Designing a nanobody against a phage coil containing protein

How can a binder grip a surface that mixes oily side chains with charges of both signs? This site on a coil containing protein from unclassified Caudoviricetes poses that problem. The target's helices present Y39, L43 and Y44 among D37, K40, E49 and R52, and a loop adds R6, Y7 and H8. All structures and binding effects here are computed predictions, not experimental findings.

Target: MGNLPRYHHKADREFIKTSVSKLPVHWRKQVIDAYSDKYKETLYSEPNENMRENRARHFANAWLRGYVKKYQERYLQKPANNG

Starting nanobody: QVQLQESGGGLVQAGGSLRLSCAASGRTSSINVMGWFRKAPGKEREFVAAIELDDGRTYYADSVKGRFAFSRDNAKNTVYLQMNSLKPEDTAVYYCVAYEVPEDGYIIVNVKRYWGQGTQVTVSS

Modelled complex:
């Protein structure tokens, strides 16, 4: 169905697939590539070997979650009276 | 194993420039990222910059953006860090790092990171 990011953690695959599937098909490749870039950025910059995996996962997943939320708010927002 | 040799450190006045270099040797075929960290007295080691060797993409710490720049010599497994507009706060031992990042089906535990011995950079005010 959807491609997975080249760099990601196995435990997050269902989260990633589900999140990406909420986006328009033509956005998915660039979002998947950006996820990999966010993951790699933490891998390179984290000084603590014991925290690299947790911090890379956390940063990339939070970024993806925020990306999808912004898409939903901007393009799928319900009328304001449904607060 | 991978060996990293840094050079180019030294003493320079504030506002000056230095160029660090790092040459990788040994089993380098799997090395796909190189970068720099630094350690100042009384501080934790901090990330400075990294470059992806296959496409040239770079990553910089906010504190050095606009002042530091990577380049590389494709023929020599060597990366360079041009450091301009140096400040006393840049004083540190600079360590070259090299990474083996798996190309397929990422598993965090297989990322290997190799460290150089460090080169001193001292920026006097």

Numbering is sequential along each chain. Every change is in the binder, and each variant is built on, and compared with, the running best.

1. What follows from I to R at position 107, V to S at 109 and V to I at 111? Binder I107 has no steady contact, V109 grazes target E53, and V111 meets target R52. Prediction: affinity increases, and this becomes the running best. I111 keeps the backbone hydrogen bond to R52 and packs against target L43, while R107 and S109 make only light contact. The added nonpolar packing may help, though no change is isolated.

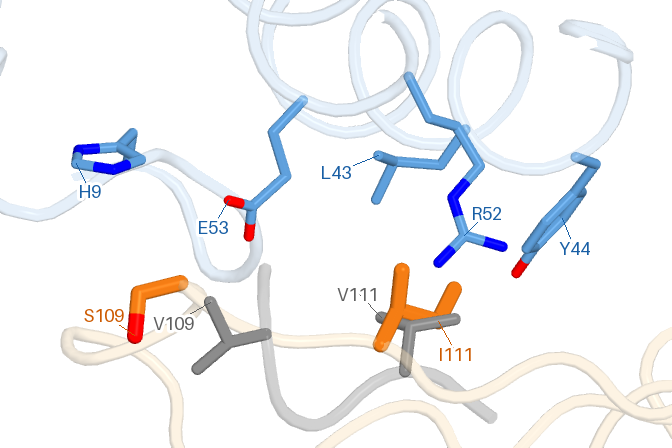
V to I at 111 and V to S at 109 near target L43, R52 and E53, with old side chains gray, new ones orange and target residues blue. In every panel, a dashed line is a polar contact in that particular model; a bond that most other predictions lack is treated as absent in the text.

2. How about Y to F at position 59, G to Q at 105 and R to D at 107? Binder Y59 rests on target E41 and Y44, while G105 and R107 brush the target's R6 to H8 loop. Prediction: the changes are expected to hurt. F59 keeps the same partners, Q105 lies against target R6, and D107 has no steady contact. These contacts do not explain the loss.

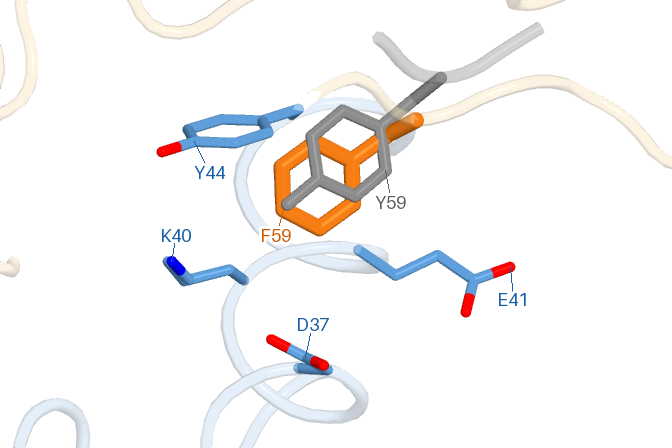
Y to F at 59 beside target K40, E41 and Y44.

3. What happens with Y to M at position 99 and I to V at 111? Binder Y99 packs against target Y44 and hydrogen-bonds to its backbone, and I111 contacts target L43. Prediction: computed affinity decreases sharply. M99 still touches Y44 but has no hydroxyl for the bond, and V111 loses L43. Binder R113 also loses its salt bridge to target E49, so the damage may spread beyond the changed positions.

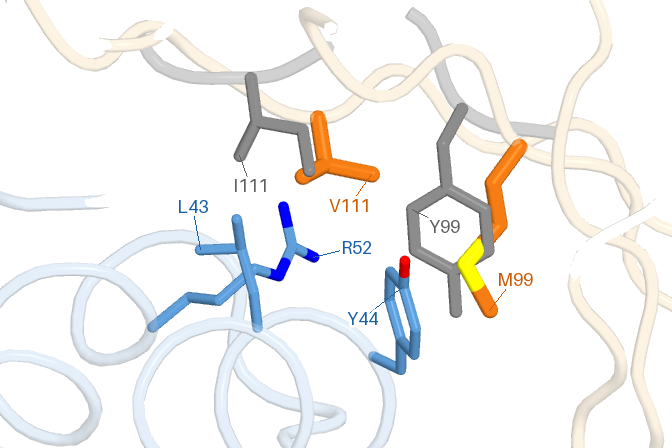
Y to M at 99 and I to V at 111 near target L43, Y44 and R52.

4. What of A to M at position 50, R to H at 57 and R to I at 113? Binder A50 has no steady contact here. R57 forms a salt bridge with target D37, and R113 forms one with target E49 while hydrogen-bonding to the backbone of target Y44, E46 and P47. Prediction: binding is predicted to be greatly impaired. No reliable bound arrangement emerges, plausibly because both acids lose their positive partners.

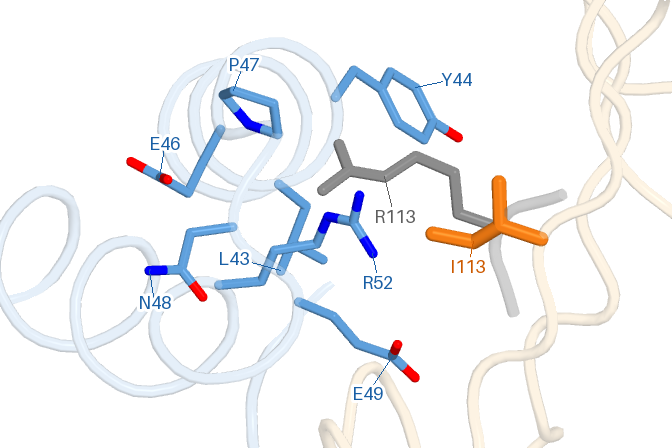
R to I at 113 near target Y44, E46, P47 and E49.

5. How does the design respond to R to T at position 57, I to V at 111 and R to F at 113? The old residues engage target D37, L43 and E49, respectively. Prediction: a large drop in affinity is expected, and the binder's placement becomes uncertain. An aromatic ring cannot donate arginine's hydrogen bonds, although the other changes may share the blame.

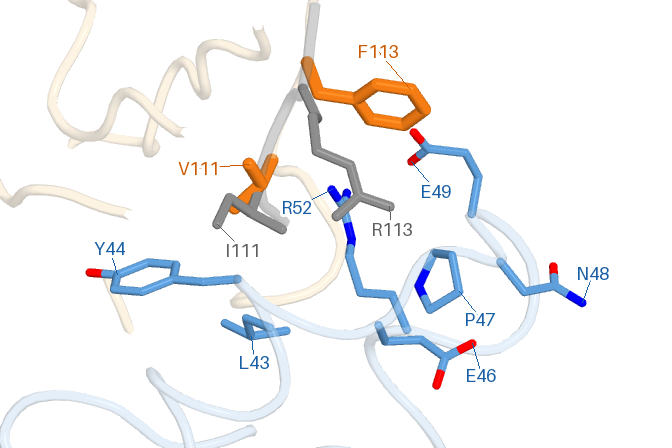
R to F at 113 and I to V at 111, overlaid on the earlier pose, near target L43, E49 and R52.

6. What comes of Y to F at position 99 and N to T at 110? Binder Y99 bonds to the backbone of target Y44, and N110 skims target E53. Prediction: the pair is expected to reduce affinity. F99 preserves the packing but loses the hydrogen bond, and T110 has no steady contact. Together with variant 3, this suggests that the tyrosine hydroxyl matters.

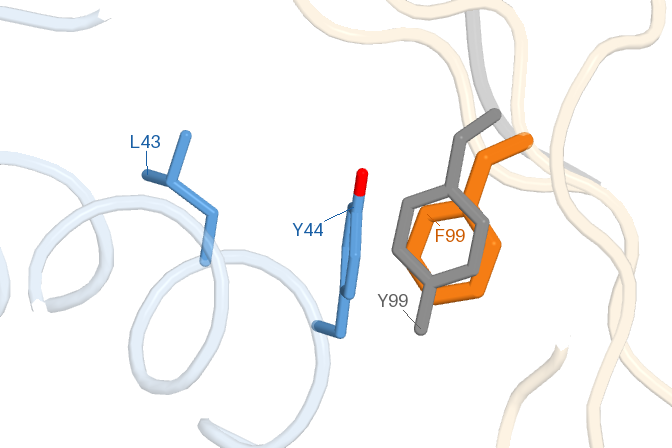
Y to F at 99 beside target L43 and Y44.

7. What about G to E at position 105, S to H at 109 and N to H at 110? All three old residues touch the target only lightly, near R6, H9 or E53. Prediction: computed affinity is about the same, and the running best stays. E105 gains a salt bridge to target R13, H109 hydrogen-bonds to target Y39 and E53, and H110 has no steady partner. The new polar bonds may only repay the cost of shedding water.

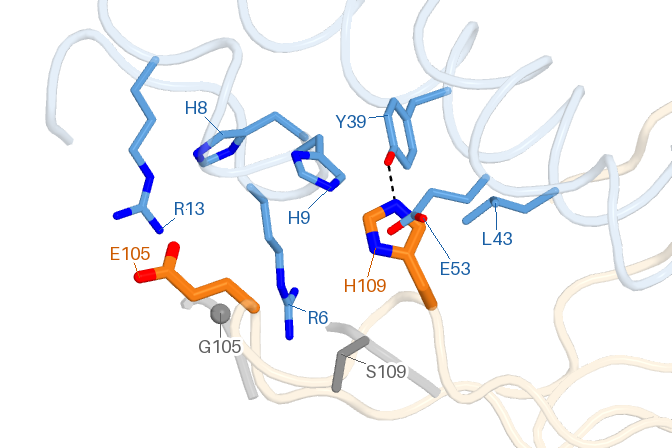
S to H at 109 and G to E at 105 near target R13, Y39 and E53, with the old binder overlaid on the new pose.

8. What follows Y to N at position 106 and R to Q at 107? Binder Y106 packs against target L4 and H8 and bonds through its backbone to target R13, while R107 grazes H8. Prediction: the pair is predicted to impair binding severely. N106 hydrogen-bonds to R13, but the packing disappears and Q107 has no steady contact. Losing the broad aromatic surface is a plausible cause.

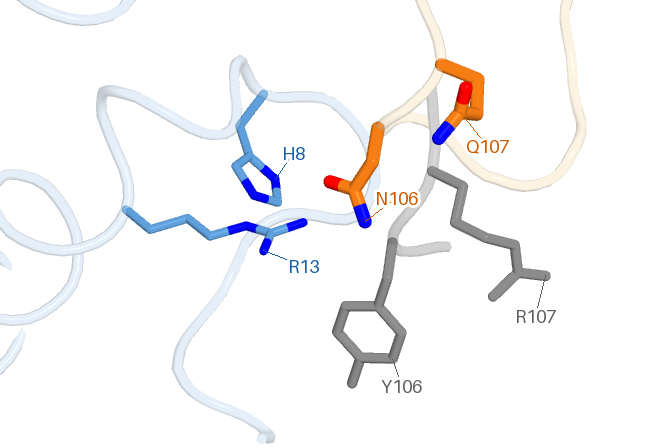
Y to N at 106 and R to Q at 107 near target H8 and R13, with the old binder overlaid on the new pose.

9. How do R to T at position 107 and S to V at 109 fare? Both old residues brush target H8, and S109 also skims target H9 and E53. Prediction: expected affinity is essentially unchanged, so neither change is kept. T107 lightly touches target H8, K10 and R13, and V109 target Y39 and L43. Trading one glancing contact for another apparently costs little.

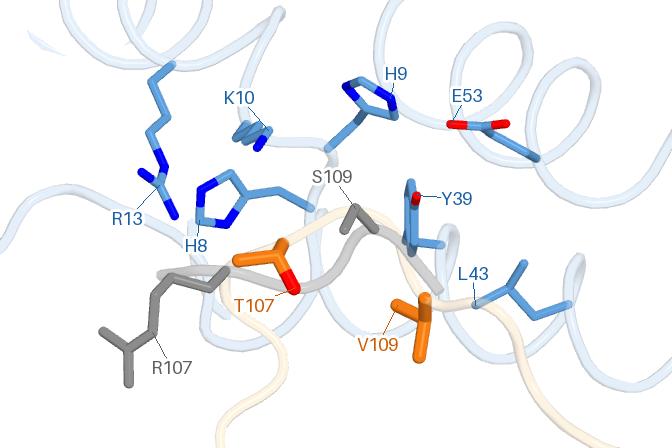
R to T at 107 and S to V at 109 near target H8, R13, Y39 and L43.

10. What results from Y to L at position 106, S to D at 109 and R to Q at 113? Binder Y106 lies against target L4 and H8, S109 grazes target E53, and R113 pairs with target E49. Prediction: these changes are expected to hurt badly, leaving no dependable model of the complex. Glutamine can donate hydrogen bonds but lacks the charge for E49, and D109 might repel E53.

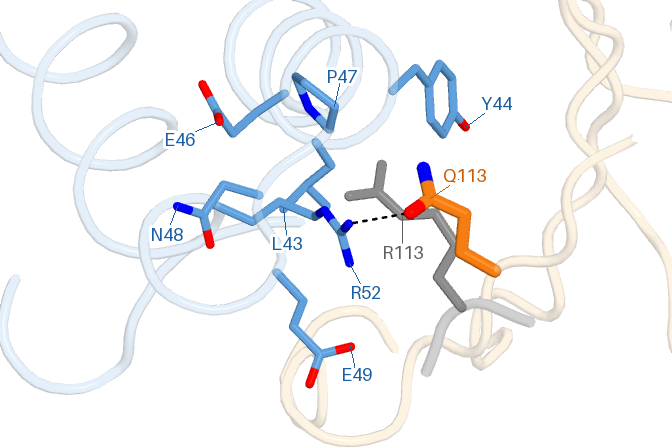
R to Q at 113 near target E46, P47, E49 and R52.

11. What about Y to W at position 59 and G to D at 105? Binder Y59 contacts target E41 and Y44, and G105 brushes target R6 and Y7. Prediction: the pair is expected to enhance affinity, and it becomes the running best. W59 packs against target K40 and Y44, while D105 has no steady contact. The larger ring may cover the lysine's carbon chain, or D105 may influence the loop's shape.

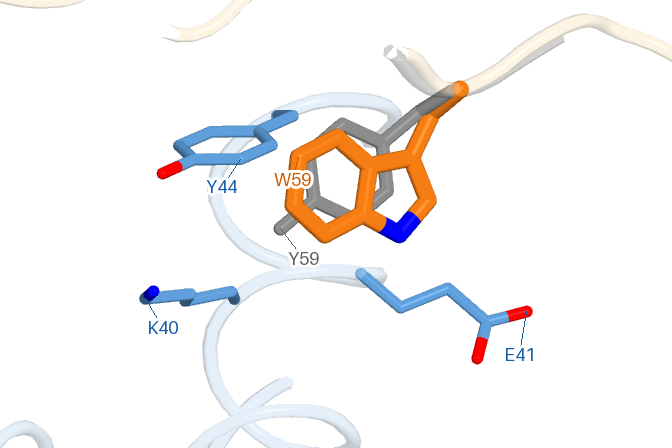
Y to W at 59 beside target K40, E41 and Y44.

12. What happens with R to N at position 57, Y to Q at 106 and R to K at 113? Binder R57 and R113 pair with target D37 and E49, and Y106 now rests on target R6. Prediction: modelled affinity falls steeply, and the binding geometry is unresolved. Lysine keeps the charge but lacks arginine's flat array of hydrogen-bond donors. That may matter, but the other changes prevent a clean test.

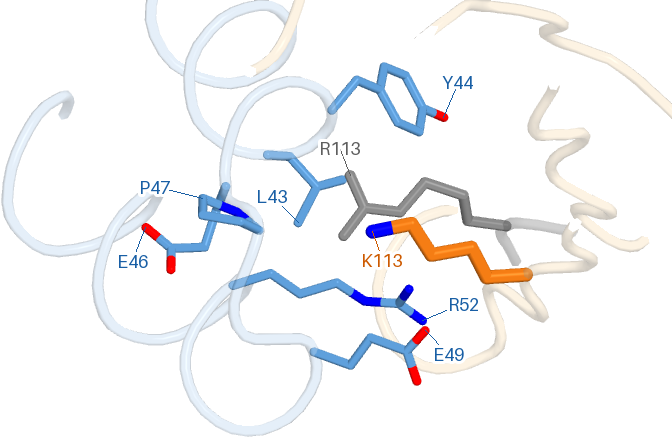
R to K at 113 near target Y44, E46, E49 and R52.

13. How about R to E at position 57, I to Y at 111 and R to Y at 113? The binder's arginines pair with target D37 and E49, and I111 packs against target Y7 and L43. Prediction: a large loss of affinity is expected, with no credible docking. E57 would put like charges together at D37, and the tyrosines may crowd their sites.

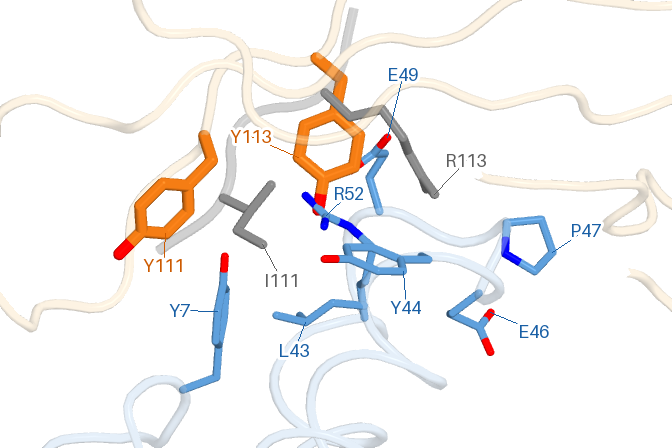
I to Y at 111 and R to Y at 113, overlaid on the earlier pose, near target Y7, L43 and E49.

14. What comes of E to A at position 52 and S to V at 109? Binder E52 forms a salt bridge with target K40 and hydrogen-bonds to target Y44, while S109 skims target H8, Y39 and L43. Prediction: binding is predicted to suffer greatly, and the complex cannot be modelled reliably. Valine at 109 was tolerated in variant 9, so losing the carboxylate of binder E52 is the likelier cause.

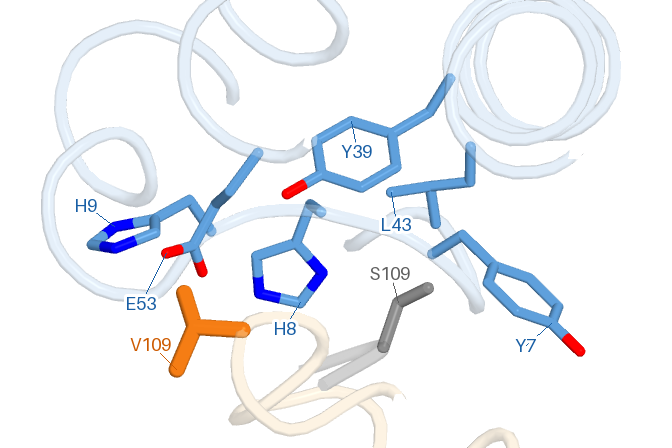
S to V at 109, overlaid on the earlier pose, near target H8, Y39 and L43.

15. What of N to W at position 32, I to Q at 111 and R to Y at 113? Binder N32 grazes target Y7, I111 contacts target Y7 and L43, and R113 bridges to target E49. Prediction: computed affinity decreases greatly, and the binder's position is in doubt. A polar amide probably suits L43 poorly, and tyrosine cannot replace the salt bridge.

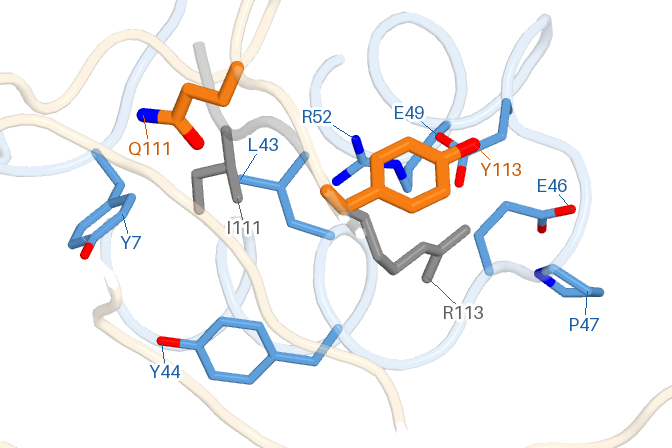
I to Q at 111 and R to Y at 113, overlaid on the earlier pose, near target Y7, L43 and E49.

16. What follows from N to Q at position 32 and W to Y at 59? Binder N32 brushes target Y7, and W59 lies against target K40 and Y44. Prediction: the pair is predicted to improve binding and becomes the running best. Y59 hydrogen-bonds to K40 and packs against target E41 and Y44, which binder E52 and I111 now also pack against. Q32 has no steady contact. Since variants 11 and 16 swap position 59 in opposite directions, their accompanying changes may well contribute.

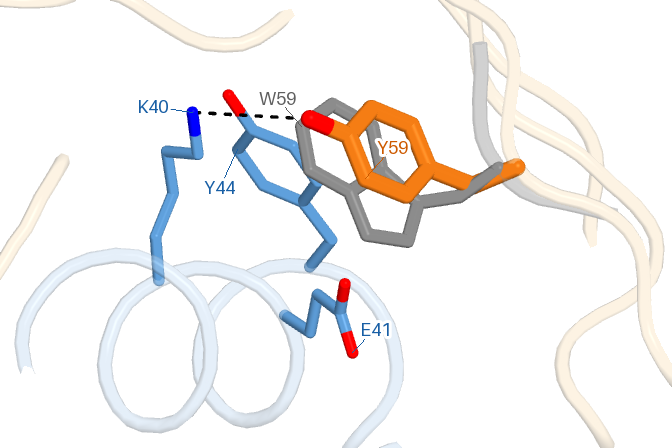
W to Y at 59 beside target K40, E41 and Y44.

Variant 16 is the best overall, with a confidently modelled interface and far better predicted binding than the start. It carries Q32, D105, R107, S109 and I111, with position 59 back to tyrosine.

Final nanobody: QVQLQESGGGLVQAGGSLRLSCAASGRTSSIQVMGWFRKAPGKEREFVAAIELDDGRTYYADSVKGRFAFSRDNAKNTVYLQMNSLKPEDTAVYYCVAYEVPEDDYRISNIKRYWGQGTQVTVSS

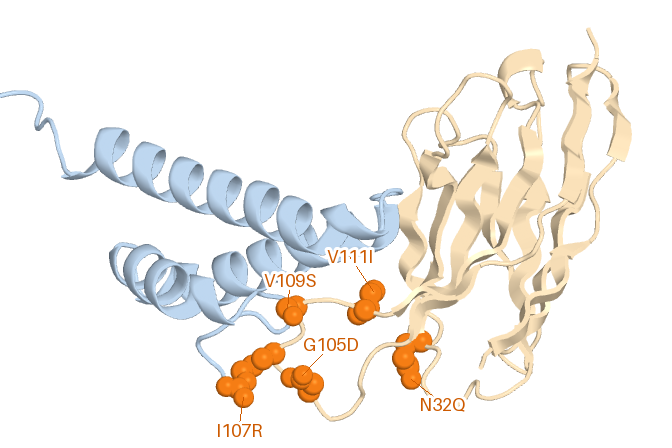
The final complex, with the target pale blue, the binder pale orange and side chains that differ from the start as orange spheres.

What does this target want? The predictions favor surrounding target Y44 with nonpolar and aromatic side chains: binder V33, F47, tyrosine or tryptophan at 59, and Y99 with its hydrogen-bonding hydroxyl. Binder F37 covers target S45 to P47, I108 lies along the target's R6 to H8 loop, and isoleucine at 111 reaches target L43. They also favor matched charges: binder E52 for target K40, R57 for target D37, and R113 for target E49 and the nearby backbone.

Binder positions 105, 107, 109 and 110 appear more forgiving, though extra polar contacts there need not raise predicted affinity. The predictions argue against removing the charged partners, dropping the hydroxyl at 99, swapping out I111, or replacing Y106, even though it has no steady contact in the final model. Because changes always came in groups, each of these preferences remains an inference.